Engineer: How does a small helical binder cover a surface where oily side chains lie among charged ones that prefer to stay in water? That is the problem at this helical site on a histidine kinase from Paracoccaceae.

The target sequence is: MIDWTRVLELREEVGQSEFAPVLELFMDEVEEIVMRLSRDDPAKLARDLHFLKGSAWNLGFAEFGALCQSSETQTLRGQLAEISIKQIISCYSRSKQLFMRDLARMVDDREGGQAGVA

The starting binder, of 64 residues, is: SEAARREYKRYKYILLLVMIRGAYKQYKEAAKKAGSEEEVEQARRDFELYVETFKEILERVEKV

Structure prediction before any mutation:
């Protein structure tokens, strides 16, 4: 689920002409961390999950943020066996897919799901 | 080119400021709803850690 109220607020704060390139940079940084998540170093995993939690909030990725928060808590409690890196990556991927599918429609005054070109 | 590199750095700076601002709003809302000073302090530490981590990520990636 995407918090589009937060996404629209973010767009206002960044500015219309800067929003797309700034968002792309942010998504690239977040995705690099998601793709490198590992249980091999619990201290690093906890720090990565904390960053992903805050970043999910900024992007309006509510479900992903909640998963990162619970996974951070489990990591800090030493409950690493309960953490599924694949689940975290899948949740991120689904959130990004929904976000990108609907982004133009939610922050643009164009009609329908696809631009009129398709 | 120098112009393209400066523009890229500007976008990163905008990103840093806006996302820290968003995280600060999260902290203020959490502190407002907190039922104890310990919960307020935890919200502040969460915010500070996020800011520190975000700065490290942006600086590490863009050493050119």
């Amino acid at each position: 689920m995407i918090d589009w109220t937060r996404v629209l607020e973010l767009r206002e704060e960044v500015g219309q002409s800067e929003f797309a390139p700034v968002l792309e940079l942010f998504m690239d940084e977040v995705e690099e961390i998601v793709m490198r998540l590992s249980r091999d170093d619990p201290a690093k995993l906890a720090r990565d999950l904390h960053f992903l939690k805050g970043s999910a909030w900024n992007l309006g990725f509510a479900e992903f943020g909640a998963l990162c928060q619970s996974s951070e808590t489990q990591t800090l409690r030493g409950q690493l066996a309960e953490i599924s890196i694949k689940q975290i990556i899948s949740c991120y991927s689904r959130s990004k897919q929904l976000f990108m599918r609907d982004l133009a429609r939610m922050v643009d005054d164009r009609e329908g799901g696809q631009a009129g070109v398709a | 080119s120098e112009a393209a590199r400066r523009e890229y750095k500007r976008y990163k700076y905008i990103l840093l400021l806006v996302m820290i601002r968003g995280a600060y709003k999260q902290y203020k809302e959490a502190a407002k709803k907190a039922g104890s000073e310990e919960e307020v302090e935890q919200a502040r530490r969460d915010f500070e850690l996020y800011v520190e981590t975000f700065k490290e990520i942006l600086e590490r990636v863009e050493k050119v």

Analyst: The binder lays two helices across the site. All structures and binding effects here are predictions rather than measurements, and they may be mistaken.

Engineer: In the binder's first helix, V18 rests against target E13 and V14. What does V18F do?

Analyst: It ranks about the same, so valine stays. The phenylalanine reaches target R6, L10 and N58, with a backbone hydrogen bond to R6, but binder M19 loses L10 and N58. The ring may simply take over surface that its neighbor already covers.

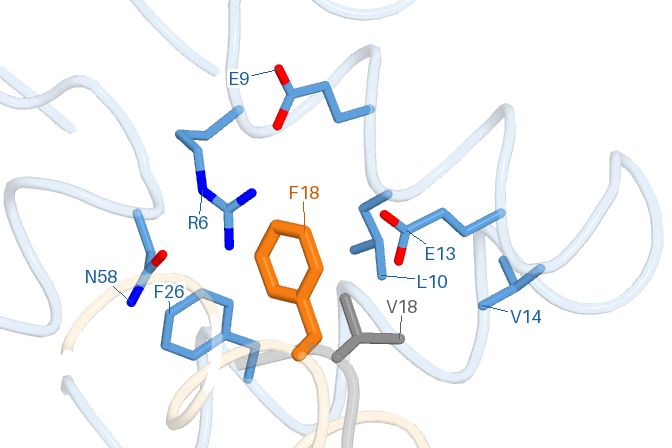
V18F is shown near target R6, L10, E13, V14 and N58, with the old side chain gray, the new one orange and target residues blue. Dashes in these pictures mark polar contacts in a single prediction; only those that persist from model to model count as bonds in the text.

Engineer: Binder L15, on the same helix, touches target V22, L25 and F26. How does L15F fare?

Analyst: The calculation disfavors it. The ring keeps target F26 and meets E29 but gives up V22 and L25, which suggests that leucine fits this nonpolar patch better.

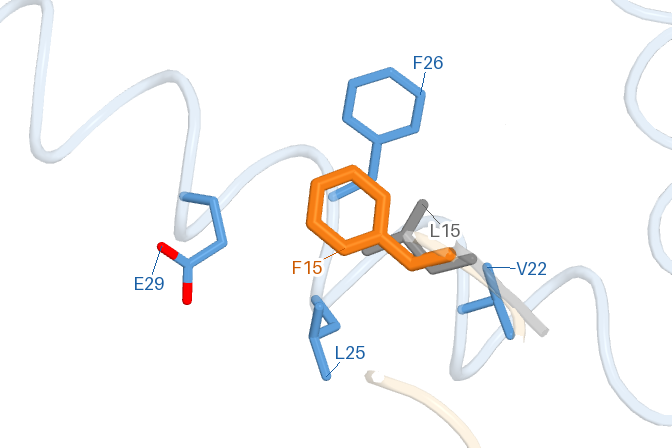
L15F is shown with target V22, L25, F26 and E29.

Engineer: This round combines Y11L and L17R in the first helix with F54L in the second. Binder Y11 covers target E18, P21 and V22, L17 has no lasting partner, and F54 meets target F26 and F51.

Analyst: The combination ranks far higher and becomes the best design so far. L11 keeps the tyrosine's partners, R17 grazes target E13, and L54 retains only target F51. Binder T53 also gains a hydrogen bond to target R47. Smaller side chains may let the helices settle, and arginine may suit the acidic surroundings, but no single replacement can take the credit.

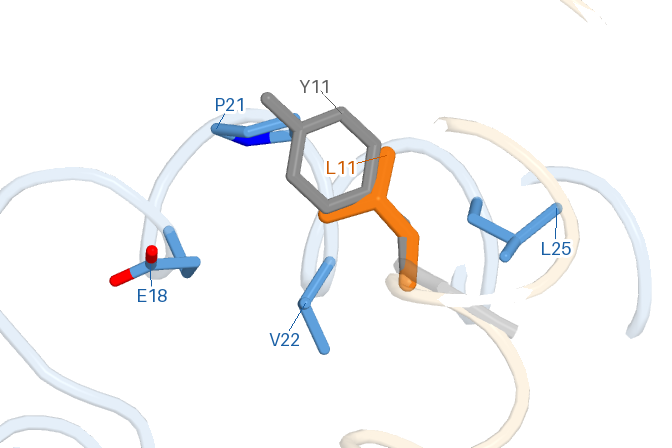
Y11L is shown with target E18, P21, V22 and L25.

Engineer: Binder K25, in the first helix, forms salt bridges with target E9 and E13, close to the positive R6. What about K25N?

Analyst: It is favored and carried forward. The asparagine makes no persistent target contact. Elsewhere, binder K12 gains a salt bridge to target E29, V18 takes over from M19 in a backbone hydrogen bond to target N58, and M19 shifts toward target F51. Relief from repulsion by R6 may outweigh the lost salt bridges, which often contribute little when exposed to water.

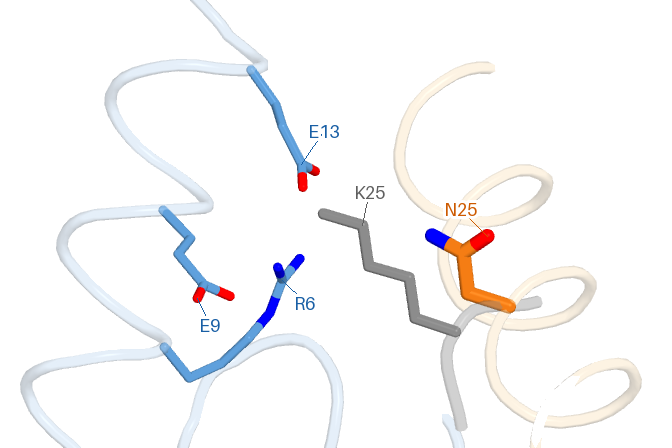
K25N is shown with target R6, E9 and E13.

Engineer: G35 sits in a binder loop, off the interface. Does G35K matter?

Analyst: It ranks lower than the best design so far. The lysine finds no target partner either, and the distant contact shifts offer no clear explanation. The loop may need a backbone shape that glycine adopts more easily.

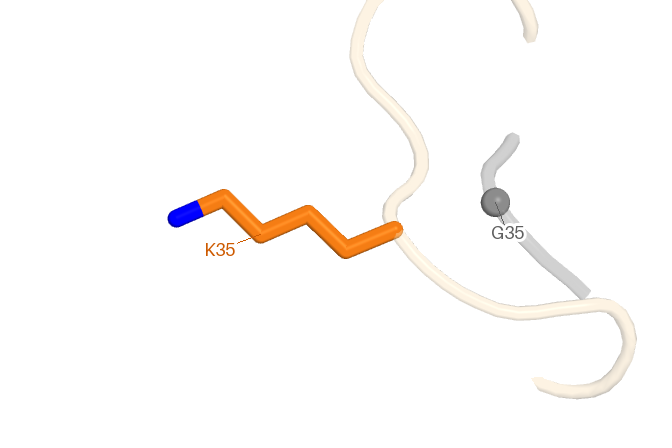
G35K is shown, with no target residue close enough to draw.

Engineer: Binder R21 leans on target E13 from the first helix. What happens with R21A?

Analyst: The ranking is essentially unchanged, and arginine stays. Alanine loses the contact with E13, so that contact probably contributes little.

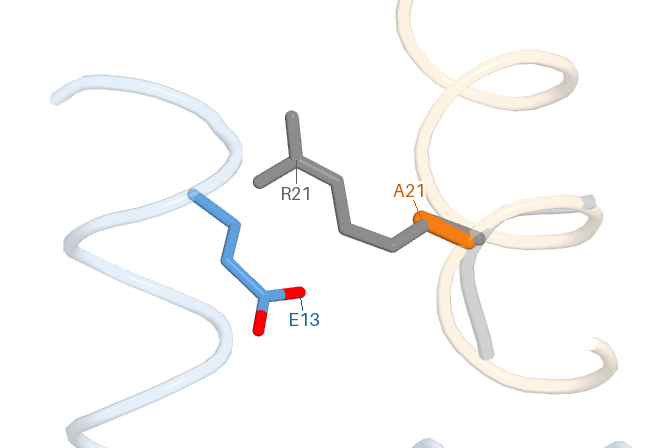
R21A is shown with target E13.

Engineer: On the binder's second helix, L49 lies against target R47 and H50. And L49S?

Analyst: That comes out about level, so leucine is kept. Serine only brushes H50, suggesting that a large nonpolar side chain is optional here.

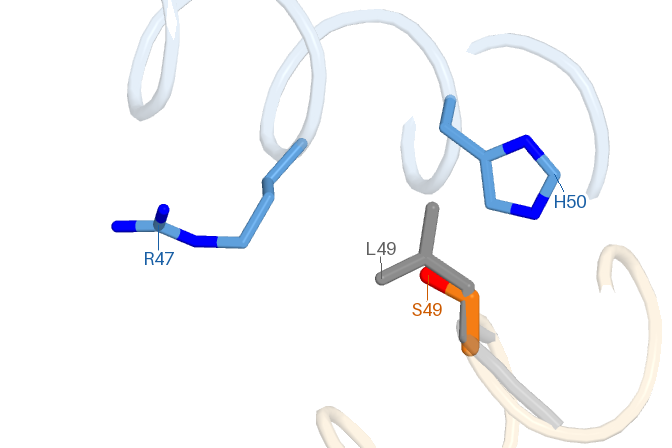
L49S is shown with target R47 and H50.

Engineer: Its neighbor, binder Y50, covers target F51 and G54 and hydrogen-bonds to S55. How does Y50L compare?

Analyst: It is disfavored. Leucine holds only F51, and binder Q26 loses its hydrogen bond to the backbone of target G54. Tyrosine probably suits this spot because it offers both a broad ring and a polar tip.

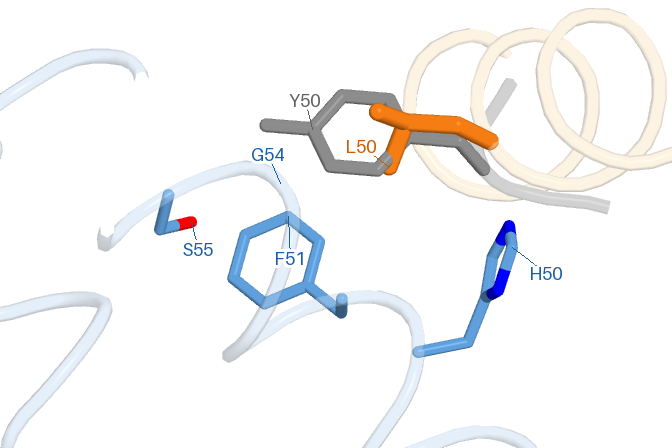
Y50L is shown with target H50, F51, G54 and S55.

Engineer: A helical turn away, binder D46 touches target H50 and shares a backbone hydrogen bond with it. What does D46I give?

Analyst: A far lower rank. Isoleucine keeps both interactions, so the contacts do not explain the drop. One possibility is that a small, negative side chain is better suited to the neighborhood of target H50 and K53.

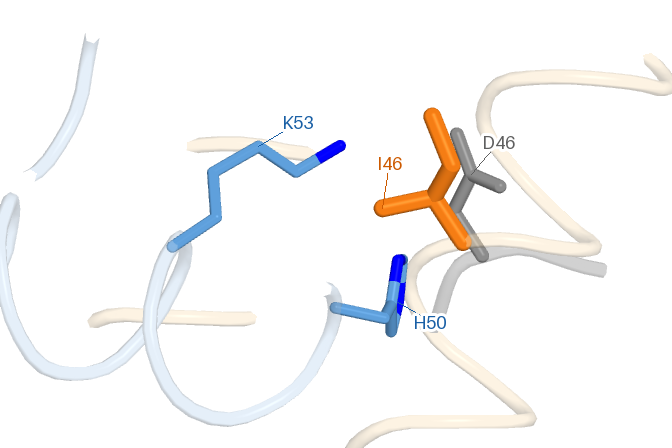
D46I is shown with target H50 and K53.

Engineer: Back in the first helix, binder G22 makes glancing contact with target N58. What about G22H?

Analyst: The calculation strongly disfavors it. Histidine meets target R6 and N58 and hydrogen-bonds to R6, while binder V18 loses its bond to N58 and M19 leaves target F51. The absence of a side chain may be what lets this helix sit close.

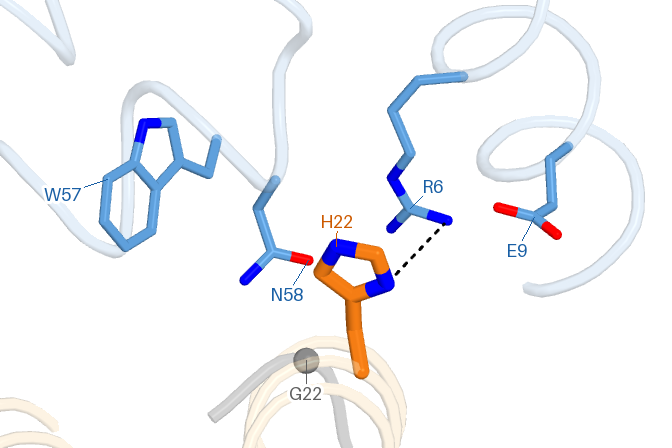
G22H is shown with target R6, E9, W57 and N58.

Engineer: Binder M19, in the first helix, lies against target F26 and F51. How does M19Y do?

Analyst: It ranks far lower. Tyrosine keeps both partners and adds a hydrogen bond to target E29, but the bonds from binder V18, Q26 and Y50 to target N58, G54 and S55 disappear. The rigid ring probably disturbs the surrounding fit.

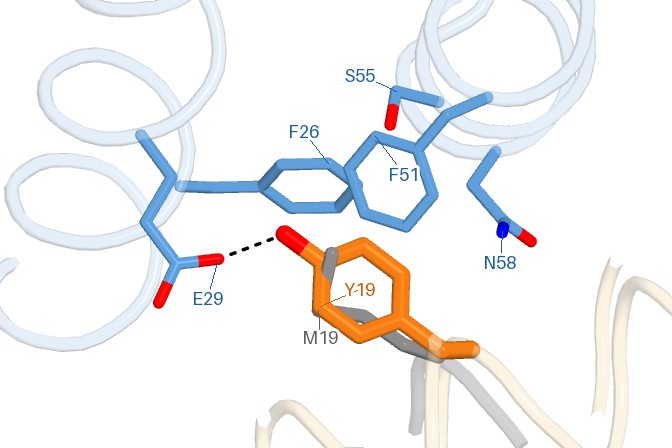
M19Y is shown with target F26, E29, F51, S55 and N58.

Engineer: Now take L11E, K12I and L15F together in the first helix. Binder L11 touches target E18, P21, V22 and L25; K12 meets target L25 and pairs with E29; L15 covers target V22, L25 and F26.

Analyst: The set is heavily disfavored. E11 keeps P21 and V22 but puts a negative charge beside target E18, I12 keeps only L25, and F15 only F26. Repulsion and poorer packing are plausible causes. L15F is already disfavored alone, but the shares of the other replacements cannot be separated.

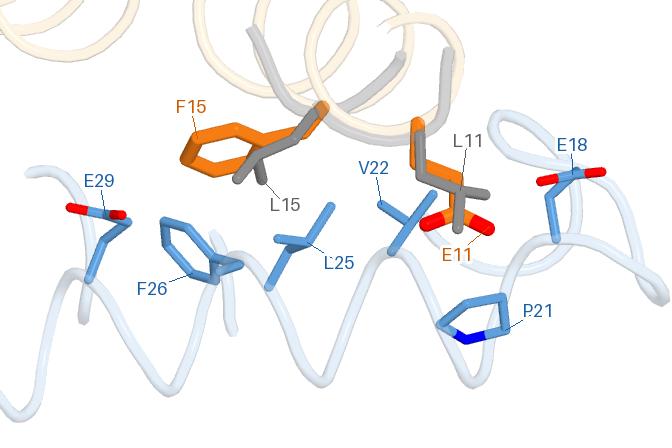
L11E and L15F are shown with target E18, P21, V22, L25 and F26.

Engineer: What if binder M19, against target F26 and F51, is replaced through M19I?

Analyst: The design ranks lower. Isoleucine touches target F26 and N58 but not F51, and binder V18 and Q26 again lose their hydrogen bonds. Taken with the tyrosine result, this suggests a preference for methionine's flexible, unbranched chain.

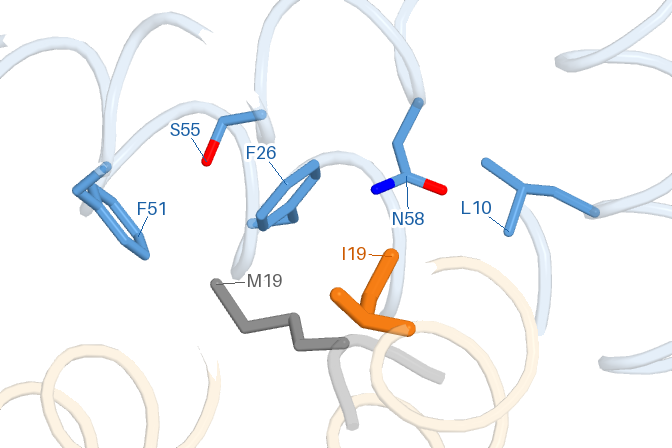
M19I is shown with target L10, F26, F51 and N58.

Engineer: This round joins R10Q, I14R and L15F in the first helix. Binder R10 has a salt bridge to target E18, I14 touches target E18 and V22, and L15 sits on target V22, L25 and F26.

Analyst: It falls far below the best design so far. Q10 loses contact, while R14 pairs with E18 and hydrogen-bonds to the backbone of target V14. F15 keeps V22 and F26 but loses L25. The new polar contacts apparently cannot make up for what is lost, though the drop cannot be assigned to one replacement.

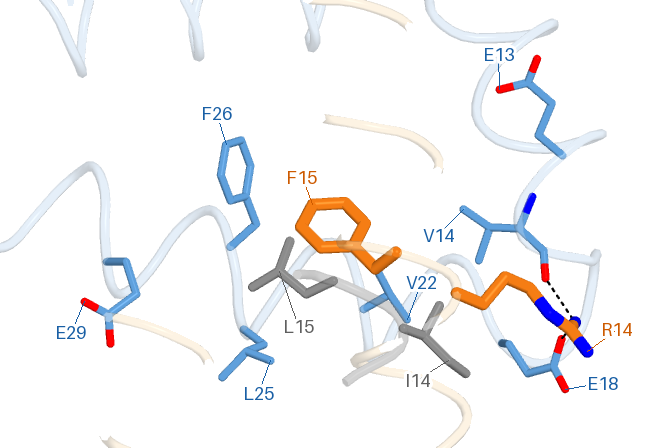
L15F and I14R are shown with target V14, E18, V22, L25 and F26.

Engineer: Binder K12 lies along target L25 and forms a salt bridge with E29. What does K12R do?

Analyst: It is strongly disfavored. Despite keeping the charge, arginine loses the salt bridge and only skims L25, and the hydrogen bonds from binder V18 and Q26 go too. Its broad, flat tip may fit this space poorly.

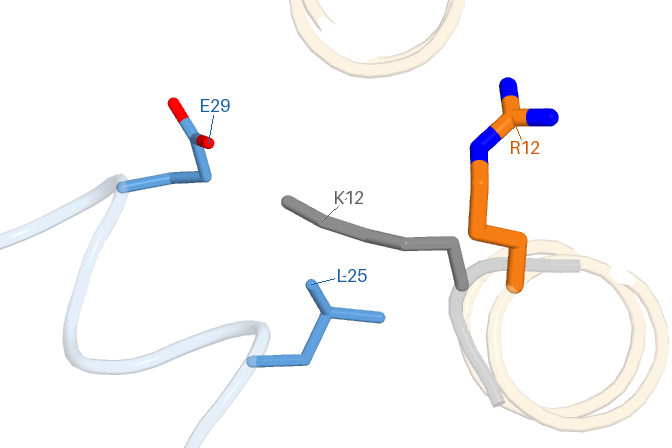
K12R is shown with target L25 and E29.

Engineer: Binder Y8, a turn earlier, also touches target L25. How about Y8W?

Analyst: That ranks lower. Tryptophan still meets L25, but binder K12 loses its salt bridge and M19 moves from target F51 toward L10 and N58. The larger ring may nudge the helix without gaining a partner of its own.

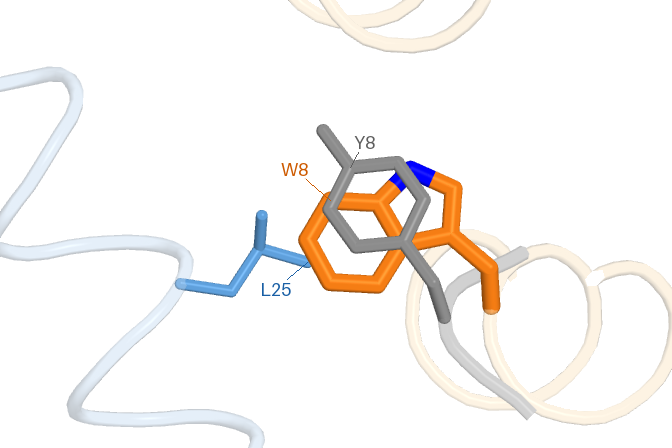
Y8W is shown with target L25.

Engineer: And K12M, replacing the binder lysine that touches target L25 and pairs with E29?

Analyst: The calculation favors it, making it the best design so far. Methionine lies against both L25 and E29 with no salt bridge. Given the arginine result, a slender chain that packs well seems to matter more here than positive charge.

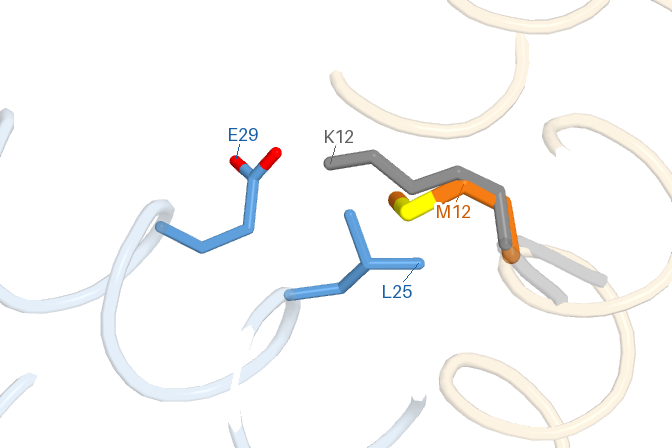
K12M is shown with target L25 and E29.

Engineer: Which design comes out best overall?

Analyst: The one carrying Y11L, K12M, L17R, K25N and F54L. It ranks far higher than the start, and its interface is predicted with confidence.

Its sequence is: SEAARREYKRLMYILLRVMIRGAYNQYKEAAKKAGSEEEVEQARRDFELYVETLKEILERVEKV

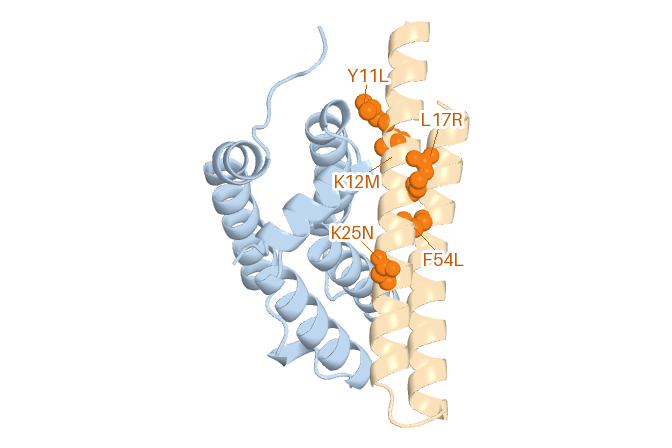
The whole final complex is shown with the target pale blue, the binder pale orange and side chains that differ from the start as orange spheres.

Engineer: So what does this target want from a binder?

Analyst: The predictions favor aliphatic side chains along the middle of the first helix. Binder L11, I14 and L15 cover the patch around target V22, L25 and F26, with Y8 beside them. Flexible methionines suit position 12, against target L25 and E29, and position 19, against target F26 and F51. From the second helix, binder Y50, T53 and I57 also gather around F51.

Around that core, the favored design keeps hydrogen bonds from binder V18, Q26 and Y50 to target N58, G54 and S55, and salt bridges from binder R10 and R60 to target E18 and E29. Among the residues compared, the calculation prefers aspartate at binder position 46, glycine at 22 and 35, and neutral asparagine at 25, while 21 and 49 tolerate smaller side chains.

The predictions argue against aromatic rings at binder positions 15 and 19, tryptophan at 8, arginine at 12 and bulk at 22, and probably against placing like charges near target R6 or E18. A new hydrogen bond appears to be worth little here if it unsettles the surrounding fit.